Researcher: The binder covers a surface of helices and loops, where hydrophobic side chains lie among charged ones, on an HTH merR-type domain-containing protein from Rhodococcus.

The target sequence is: MPRMPELWVNADEAARIVKRTPRTIRSWSTQRLINARNSPSGRQYEVSQLLAARDAARDRRQYGNWKPGPGRPPHPARPRIAELLAEGWSVLDIADHIGCTTSIVRTVQKELSHAD

The starting 68-residue minibinder is: SDEEDTARRIRKAIERLARTDPESALAHLRFYIGYFENLPGGSPEHARDLARAFERQLRRLERRLRAQ

Computed backbone of the complex, before any changes:
Amino acid sequence: MPRMPELWVNADEAARIVKRTPRTIRSWSTQRLINARNSPSGRQYEVSQLLAARDAARDRRQYGNWKPGPGRPPHPARPRIAELLAEGWSVLDIADHIGCTTSIVRTVQKELSHAD
Amino acid sequence: SDEEDTARRIRKAIERLARTDPESALAHLRFYIGYFENLPGGSPEHARDLARAFERQLRRLERRLRAQ
């Protein structure tokens, strides 16, 4: 099968194409969901991989309808959210990465700040 | 729409590619016709309208190459 030719764009253009922050684009690269290459004008990303990462993130929104409540189990991603908070990730980047609302991330953040 | 803006930005990137590698630009245009034509969610008419924009760009590029 012939390979699809590559279409490389810089980080700002990548962010605008997929409607995400530049930090999210870097996170996708760190997670090896997309490839990056260096150029004299900065780091570049391939457009078809950006779209695949965006589409996969939309599919991962499996937690979008979860709601807290008495007698409900904890959010299924709580342990991973806690890990990312401890690593210094922002609430917005965690929500985008996990596929949950920022409200859920803030709830975990509050719970951790009250834990001894 | 967000998808319309995404498609437009991709078409701009392909137009830049066409200046140095027109055969690669043609291949990308064909790929994105299929991608947007099969876009899930939204209306099928909107998906076809997005894909038609890539098809128009493809036909314009083909005409330019024949004129050279």

How do they meet?

Modeller: All structures and binding effects here are predicted, not measured. The binder's first helix lies against target L7, I17 and V47, with salt bridges nearby. Its second helix covers the target loop from M4 to L7 and reaches target L51. Each round alters the parent, meaning the best design so far.

Researcher: True or false: I14L with F31V makes the binder weaker.

Modeller: True, it is predicted to be far weaker. In the parent, I14 on the first helix grazes target L7, and F31 on the second rests against target M4. The variant has no reliable placement, so its contacts cannot show which change is responsible.

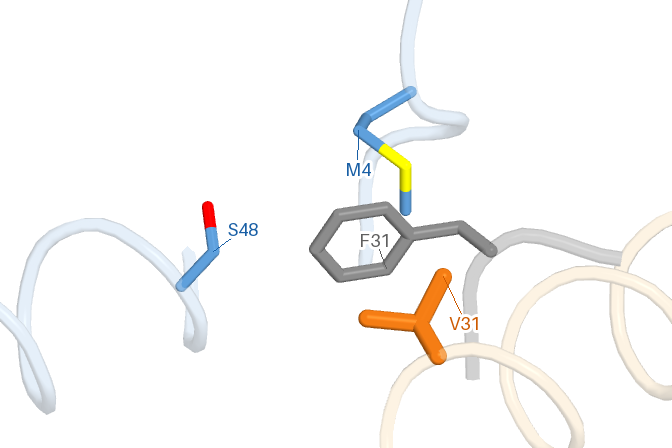
F31V beside target M4 and S48, with the old side chain gray, the new one orange and target residues blue. Each close-up shows one of several predicted models, with close polar atoms joined by dashes; the text counts only contacts that most of the models share.

Researcher: What happens to affinity when F31V comes with L17Y instead?

Modeller: Predicted affinity falls sharply. The parent's L17, on the first helix, lies against target L7, and again the new arrangement is uncertain. Shrinking F31 is common to both rounds, which makes it suspect without isolating it.

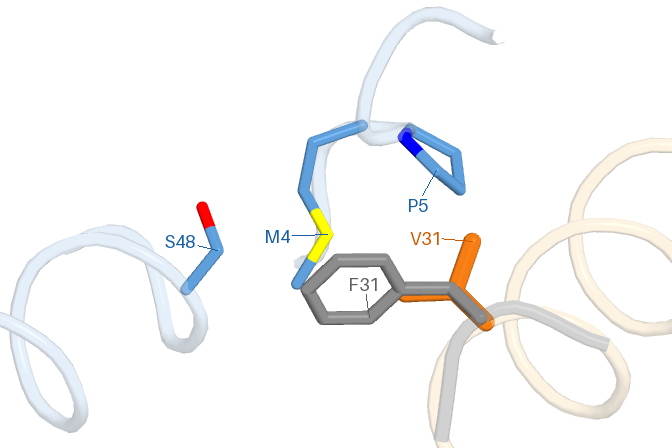
F31V with target M4, P5 and S48.

Researcher: In what direction, if any, would I10L and H28K move binding?

Modeller: Downward, in the prediction. On the first helix, L10 keeps isoleucine's contacts with target I17 and V47 but loses L51. On the second, K28 keeps the hydrogen bond to the target's P5 backbone, loses M4, and gains a salt bridge to E46 and a hydrogen bond to S48. The added polar contacts apparently do not compensate for the altered packing.

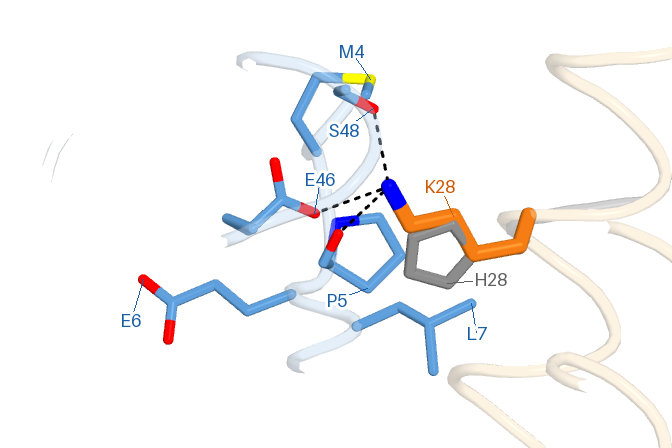
H28K, with the old binder laid onto the new pose, among target M4, P5, E6, L7, E46 and S48.

Researcher: True or false: T6A with R9L weakens binding.

Modeller: False, predicted binding strengthens, and this becomes the parent. Both sit on the first helix. A6 still touches target I17, though without threonine's hydrogen bond to its backbone. L9 covers target R16 and I17 as arginine does, but puts no positive charge beside target R16 and K19. Relief of that repulsion is a plausible cause, although binder R8 now approaches target R16, and T6A may contribute.

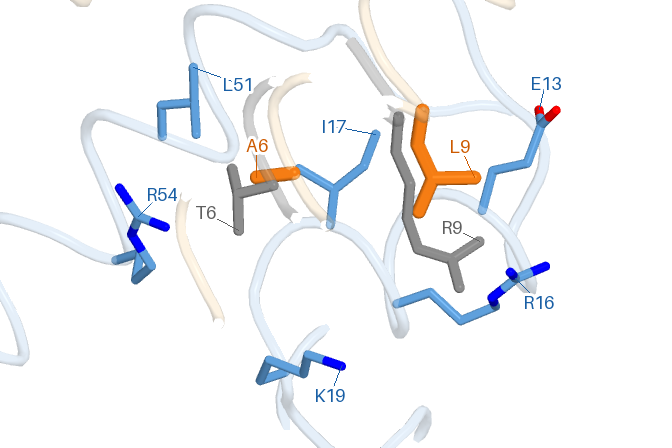
R9L and T6A with target E13, R16, I17, K19, L51 and R54.

Researcher: What happens to affinity with L9N and I10M?

Modeller: It is predicted to drop steeply, with no dependable bound structure. The parent's L9 and I10 both meet target I17. Polar asparagine and long, flexible methionine may cover that hydrophobic spot poorly.

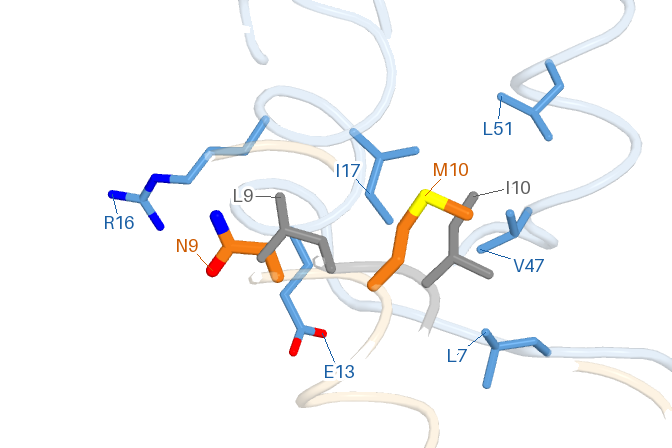
I10M and L9N with target L7, E13, R16, I17, V47 and L51.

Researcher: Which way, if any, would S24E and A53G move binding?

Modeller: Neither way, as modelled, so the parent stays. On the second helix, E24 touches target P5 just as serine does. Position 53, on the third helix, has no lasting target contact in either form.

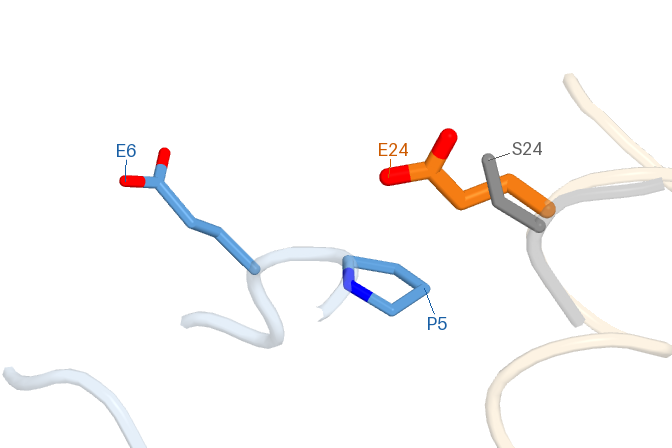
S24E beside target P5 and E6.

Researcher: True or false: L9I with Y35F gives a weaker binder.

Modeller: False; computed binding barely shifts, and neither change is kept. I9 retains target R16 and I17 and adds E13. F35, on the second helix, stays against target L51 but loses tyrosine's hydrogen bond to R54, suggesting that the hydroxyl is dispensable.

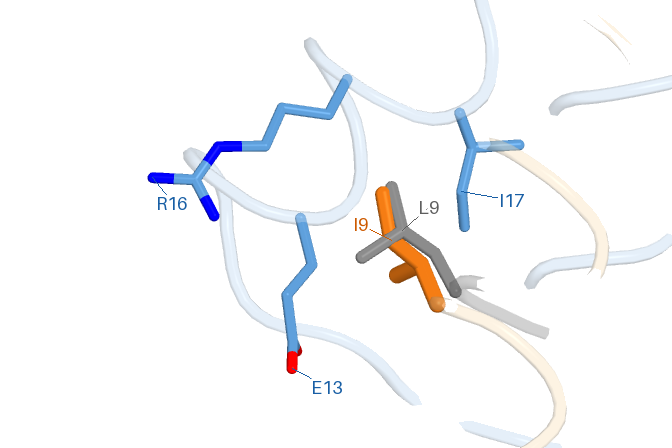
L9I with target E13, R16 and I17.

Researcher: What happens to affinity when L9F and I10V are introduced?

Modeller: Predicted affinity holds steady, and the parent is unchanged. F9 still covers target R16 and I17, and V10 still meets target I17 and V47. Position 9 seems to accept varied hydrophobic shapes, while valine preserves isoleucine's branching near the backbone.

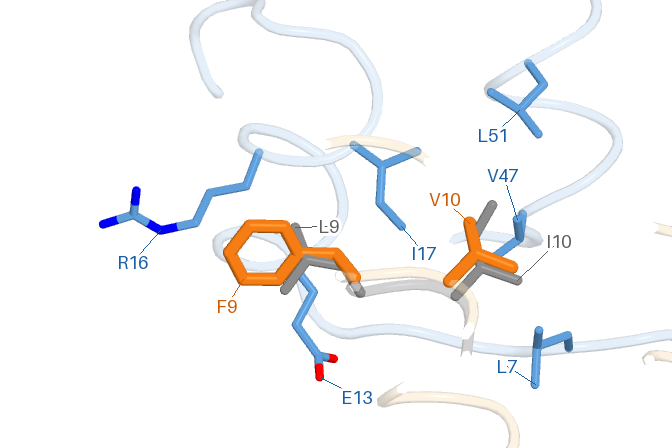
I10V and L9F with target L7, E13, R16, I17, V47 and L51.

Researcher: In what direction, if any, would L17Y and Y35N take binding?

Modeller: Far downward, by prediction. Y17 keeps leucine's contact with target L7, but N35 gives up both the packing against target L51 and the bond to R54. Asparagine is probably too short and polar there, though a cost from Y17 remains possible.

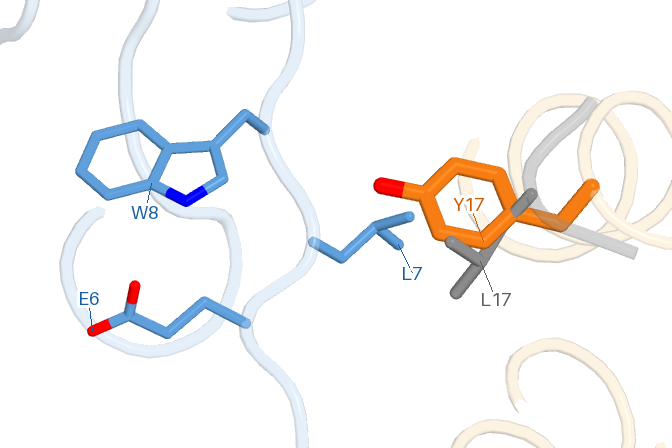
L17Y beside target E6, L7 and W8.

Researcher: True or false: A6P with R16E weakens the binder.

Modeller: True, expected binding is much weaker. Binder R16, on the first helix, forms a salt bridge with target E13; glutamate loses it and carries the same charge as that partner. P6 keeps target I17 and adds K19, but binder D2 loses its packing against that lysine and binder D5 its salt bridge. Proline may distort the helix.

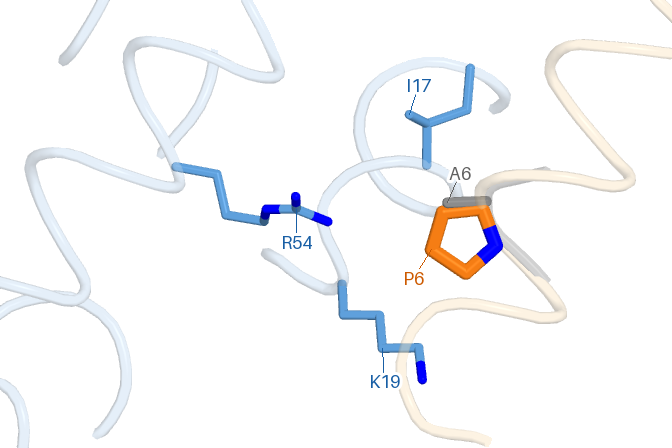
A6P with target I17, K19 and R54.

Researcher: What happens to affinity with F31Y and Y35R?

Modeller: It stays about level in the prediction, so neither is adopted. Y31 keeps an aromatic ring against target M4. R35 trades the hydrogen bond to target R54 for a nearby like charge, yet still lies against target L51. Its long hydrocarbon stem may stand in for the ring.

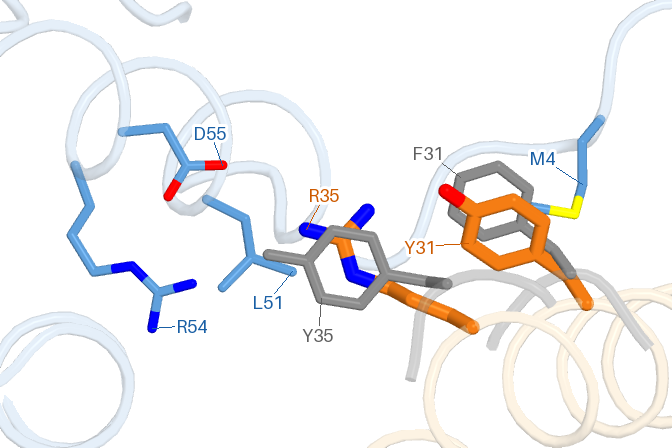
Y35R and F31Y with target M4, L51, R54 and D55.

Researcher: Where, if anywhere, would I10Y and A27F move binding?

Modeller: Steeply downward, as computed, and the complex cannot be placed reliably. The parent's I10 fits against target I17 and V47, while its A27, on the second helix, only brushes target M4. Either large ring might crowd the interface.

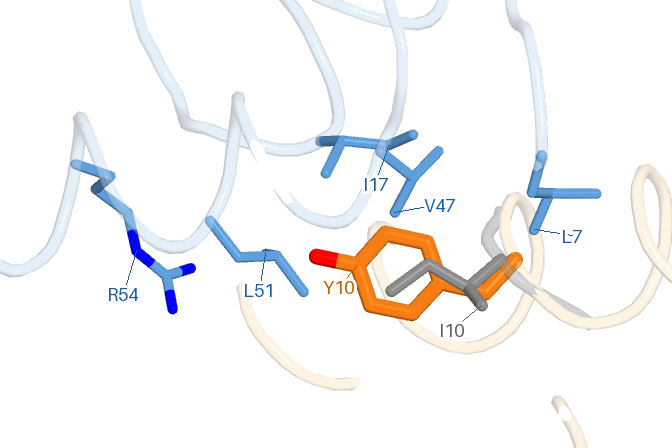
I10Y with target L7, I17, V47, L51 and R54.

Researcher: True or false: E3D with R16Q makes binding weaker.

Modeller: True, modelled binding weakens. Early in the first helix, D3 forms a salt bridge with target R54 in place of glutamate's with R58. Neutral Q16 loses target E13 and finds no replacement, which seems the likelier cost.

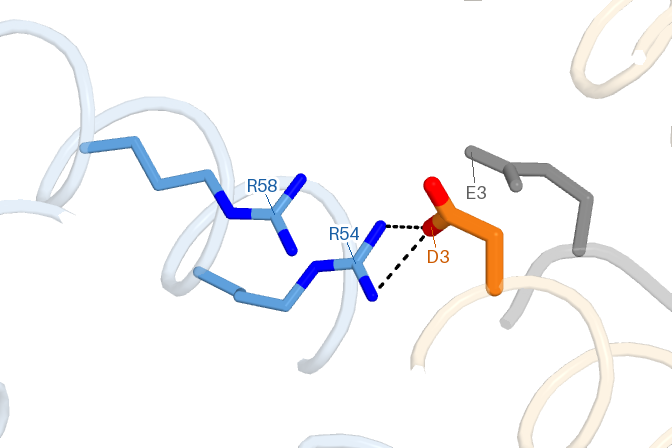
E3D beside target R54 and R58.

Researcher: What happens to affinity when E3T and R16D go in?

Modeller: Predicted affinity falls a long way. Neither new residue holds a target contact, so the salt bridges to target R58 and E13 disappear, as does binder D5's to target K19. This suggests that charge pairing along the first helix matters.

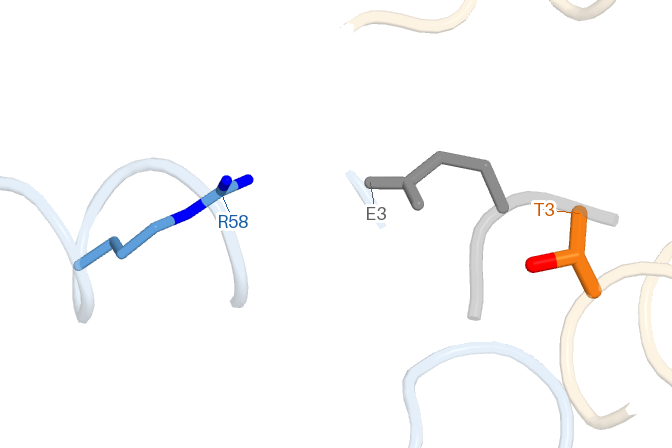
E3T with target R58.

Researcher: In what direction, if any, would S24E with H28F move binding?

Modeller: Downward, according to the prediction. E24 now only skims target P5 and E6. F28 touches target P5, E6 and L7 but cannot make histidine's hydrogen bond, and both it and binder F31 lose target M4. Since the earlier round with S24E shows little effect, H28F is the more probable cause.

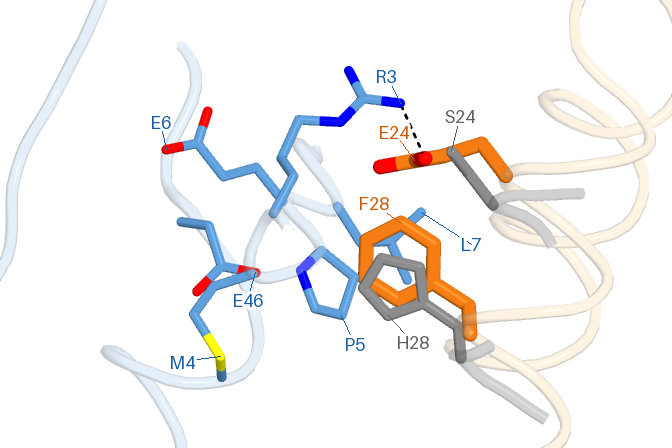
H28F and S24E with target R3, M4, P5, E6, L7 and E46.

Researcher: True or false: R16G with Y35T weakens binding.

Modeller: True, it is predicted to weaken greatly. G16 has no side chain to pair with target E13, and T35 holds neither target L51 nor R54. Binder Y32 also leaves L51. Both helices thus lose contacts, and a new salt bridge from binder D2 to target R58 apparently cannot compensate.

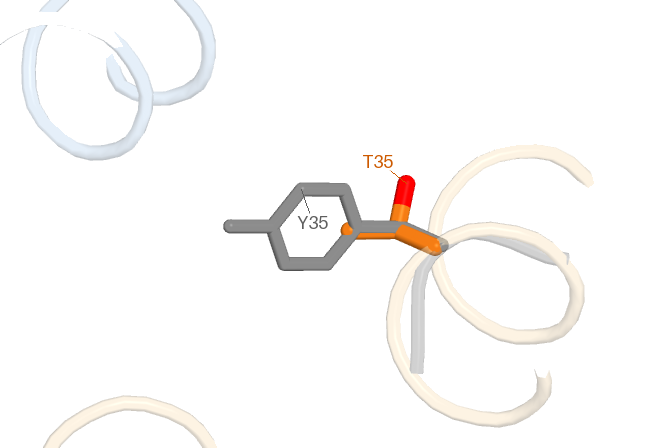
Y35T, with the old binder laid onto the new pose and no target residue close enough to draw.

Researcher: What happens to affinity with D2G and A13L?

Modeller: Computed affinity falls. On the first helix, G2 barely retains aspartate's contact with target K19, while L13 keeps alanine's contact with target L7 and adds V9. With gains as well as losses, the contacts do not clearly explain the decline.

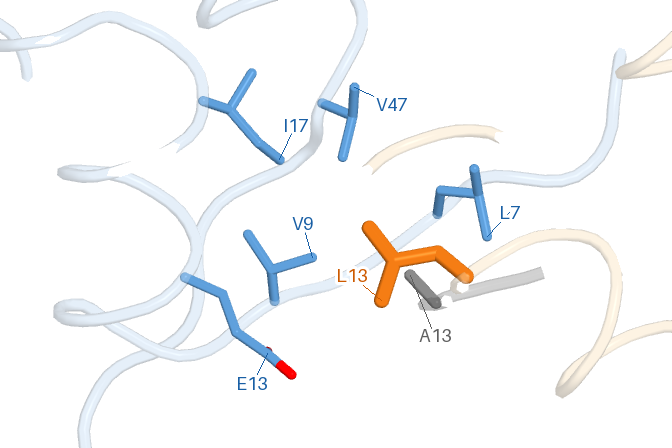
A13L with target L7, V9, E13, I17 and V47.

Researcher: Which way, if any, would E3M and R16G shift binding?

Modeller: Downward, as modelled. M3 merely grazes target R54, and the salt bridges to target R58 and E13 are gone. The drop is smaller than for R16G with Y35T, hinting that shortening residue 35 carries a cost of its own.

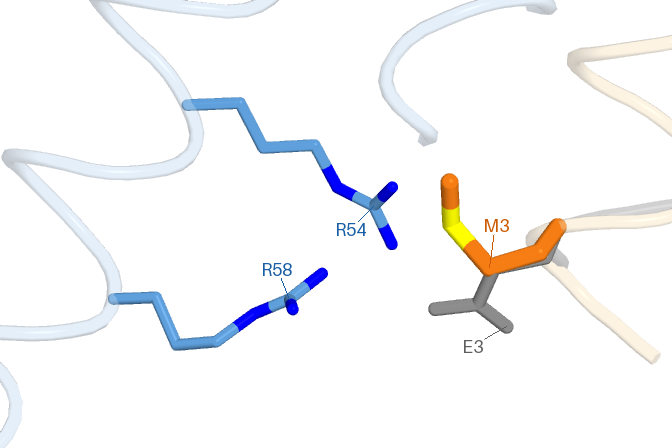
E3M beside target R54 and R58.

Researcher: True or false: H28N with G42A makes the binder weaker.

Modeller: False, it is predicted to be far stronger, and both changes are kept. N28 still touches target P5, gives up packing against M4, E6 and L7, and hydrogen-bonds to the backbone of E6 instead of P5. Binder F31 gains target P5 and S48, and binder Y32 gains target V47. A smaller polar residue may let the second helix settle closer. Loop position 42 makes no steady contact before or after, but alanine could stiffen the loop, so the credit cannot be assigned.

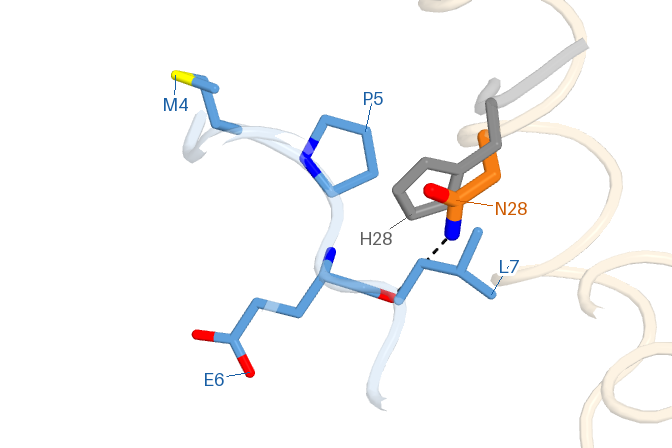
H28N with target M4, P5, E6 and L7.

Researcher: Which design is best overall?

Modeller: The one carrying T6A, R9L, H28N and G42A. It is predicted to bind far better than the start, with a confidently modelled interface.

Its sequence is: SDEEDAARLIRKAIERLARTDPESALANLRFYIGYFENLPGASPEHARDLARAFERQLRRLERRLRAQ

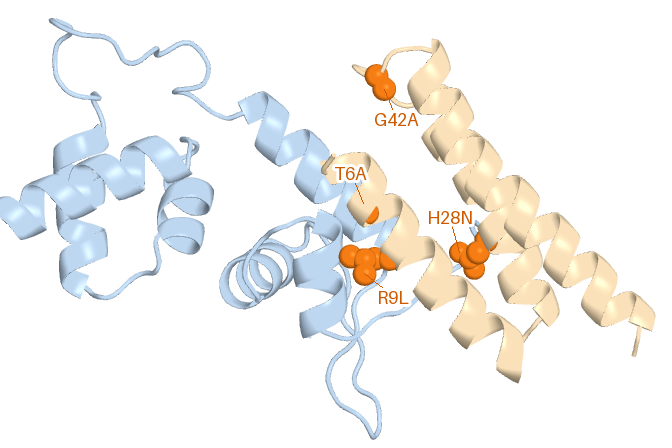
The whole final complex, with the target pale blue, the binder pale orange and side chains that differ from the start as orange spheres.

Researcher: What does this target want from a binder?

Modeller: The changes come in pairs, so preferences at single positions are inferences. On the first helix, the predictions favor hydrophobic cover for target I17 and V47: alanine at 6, leucine, isoleucine or phenylalanine at 9, and isoleucine or valine at 10. Binder A13, I14 and L17 cover target L7. Around that patch they favor opposite charges, with binder R16 facing target E13, and binder D2, E3 and D5 facing target R58 and K19.

On the second helix, they favor a compact hydrogen-bonding residue such as asparagine at 28, an aromatic ring at 31 against target M4, tyrosine at 32 by target V47 and S48, and a side chain at 35 long enough to lie against target L51.

They disfavor a positive charge at binder position 9, longer or bulkier residues at 10, loss of the arginine at 16, proline at 6, lysine or phenylalanine at 28, and short side chains at 31 or 35.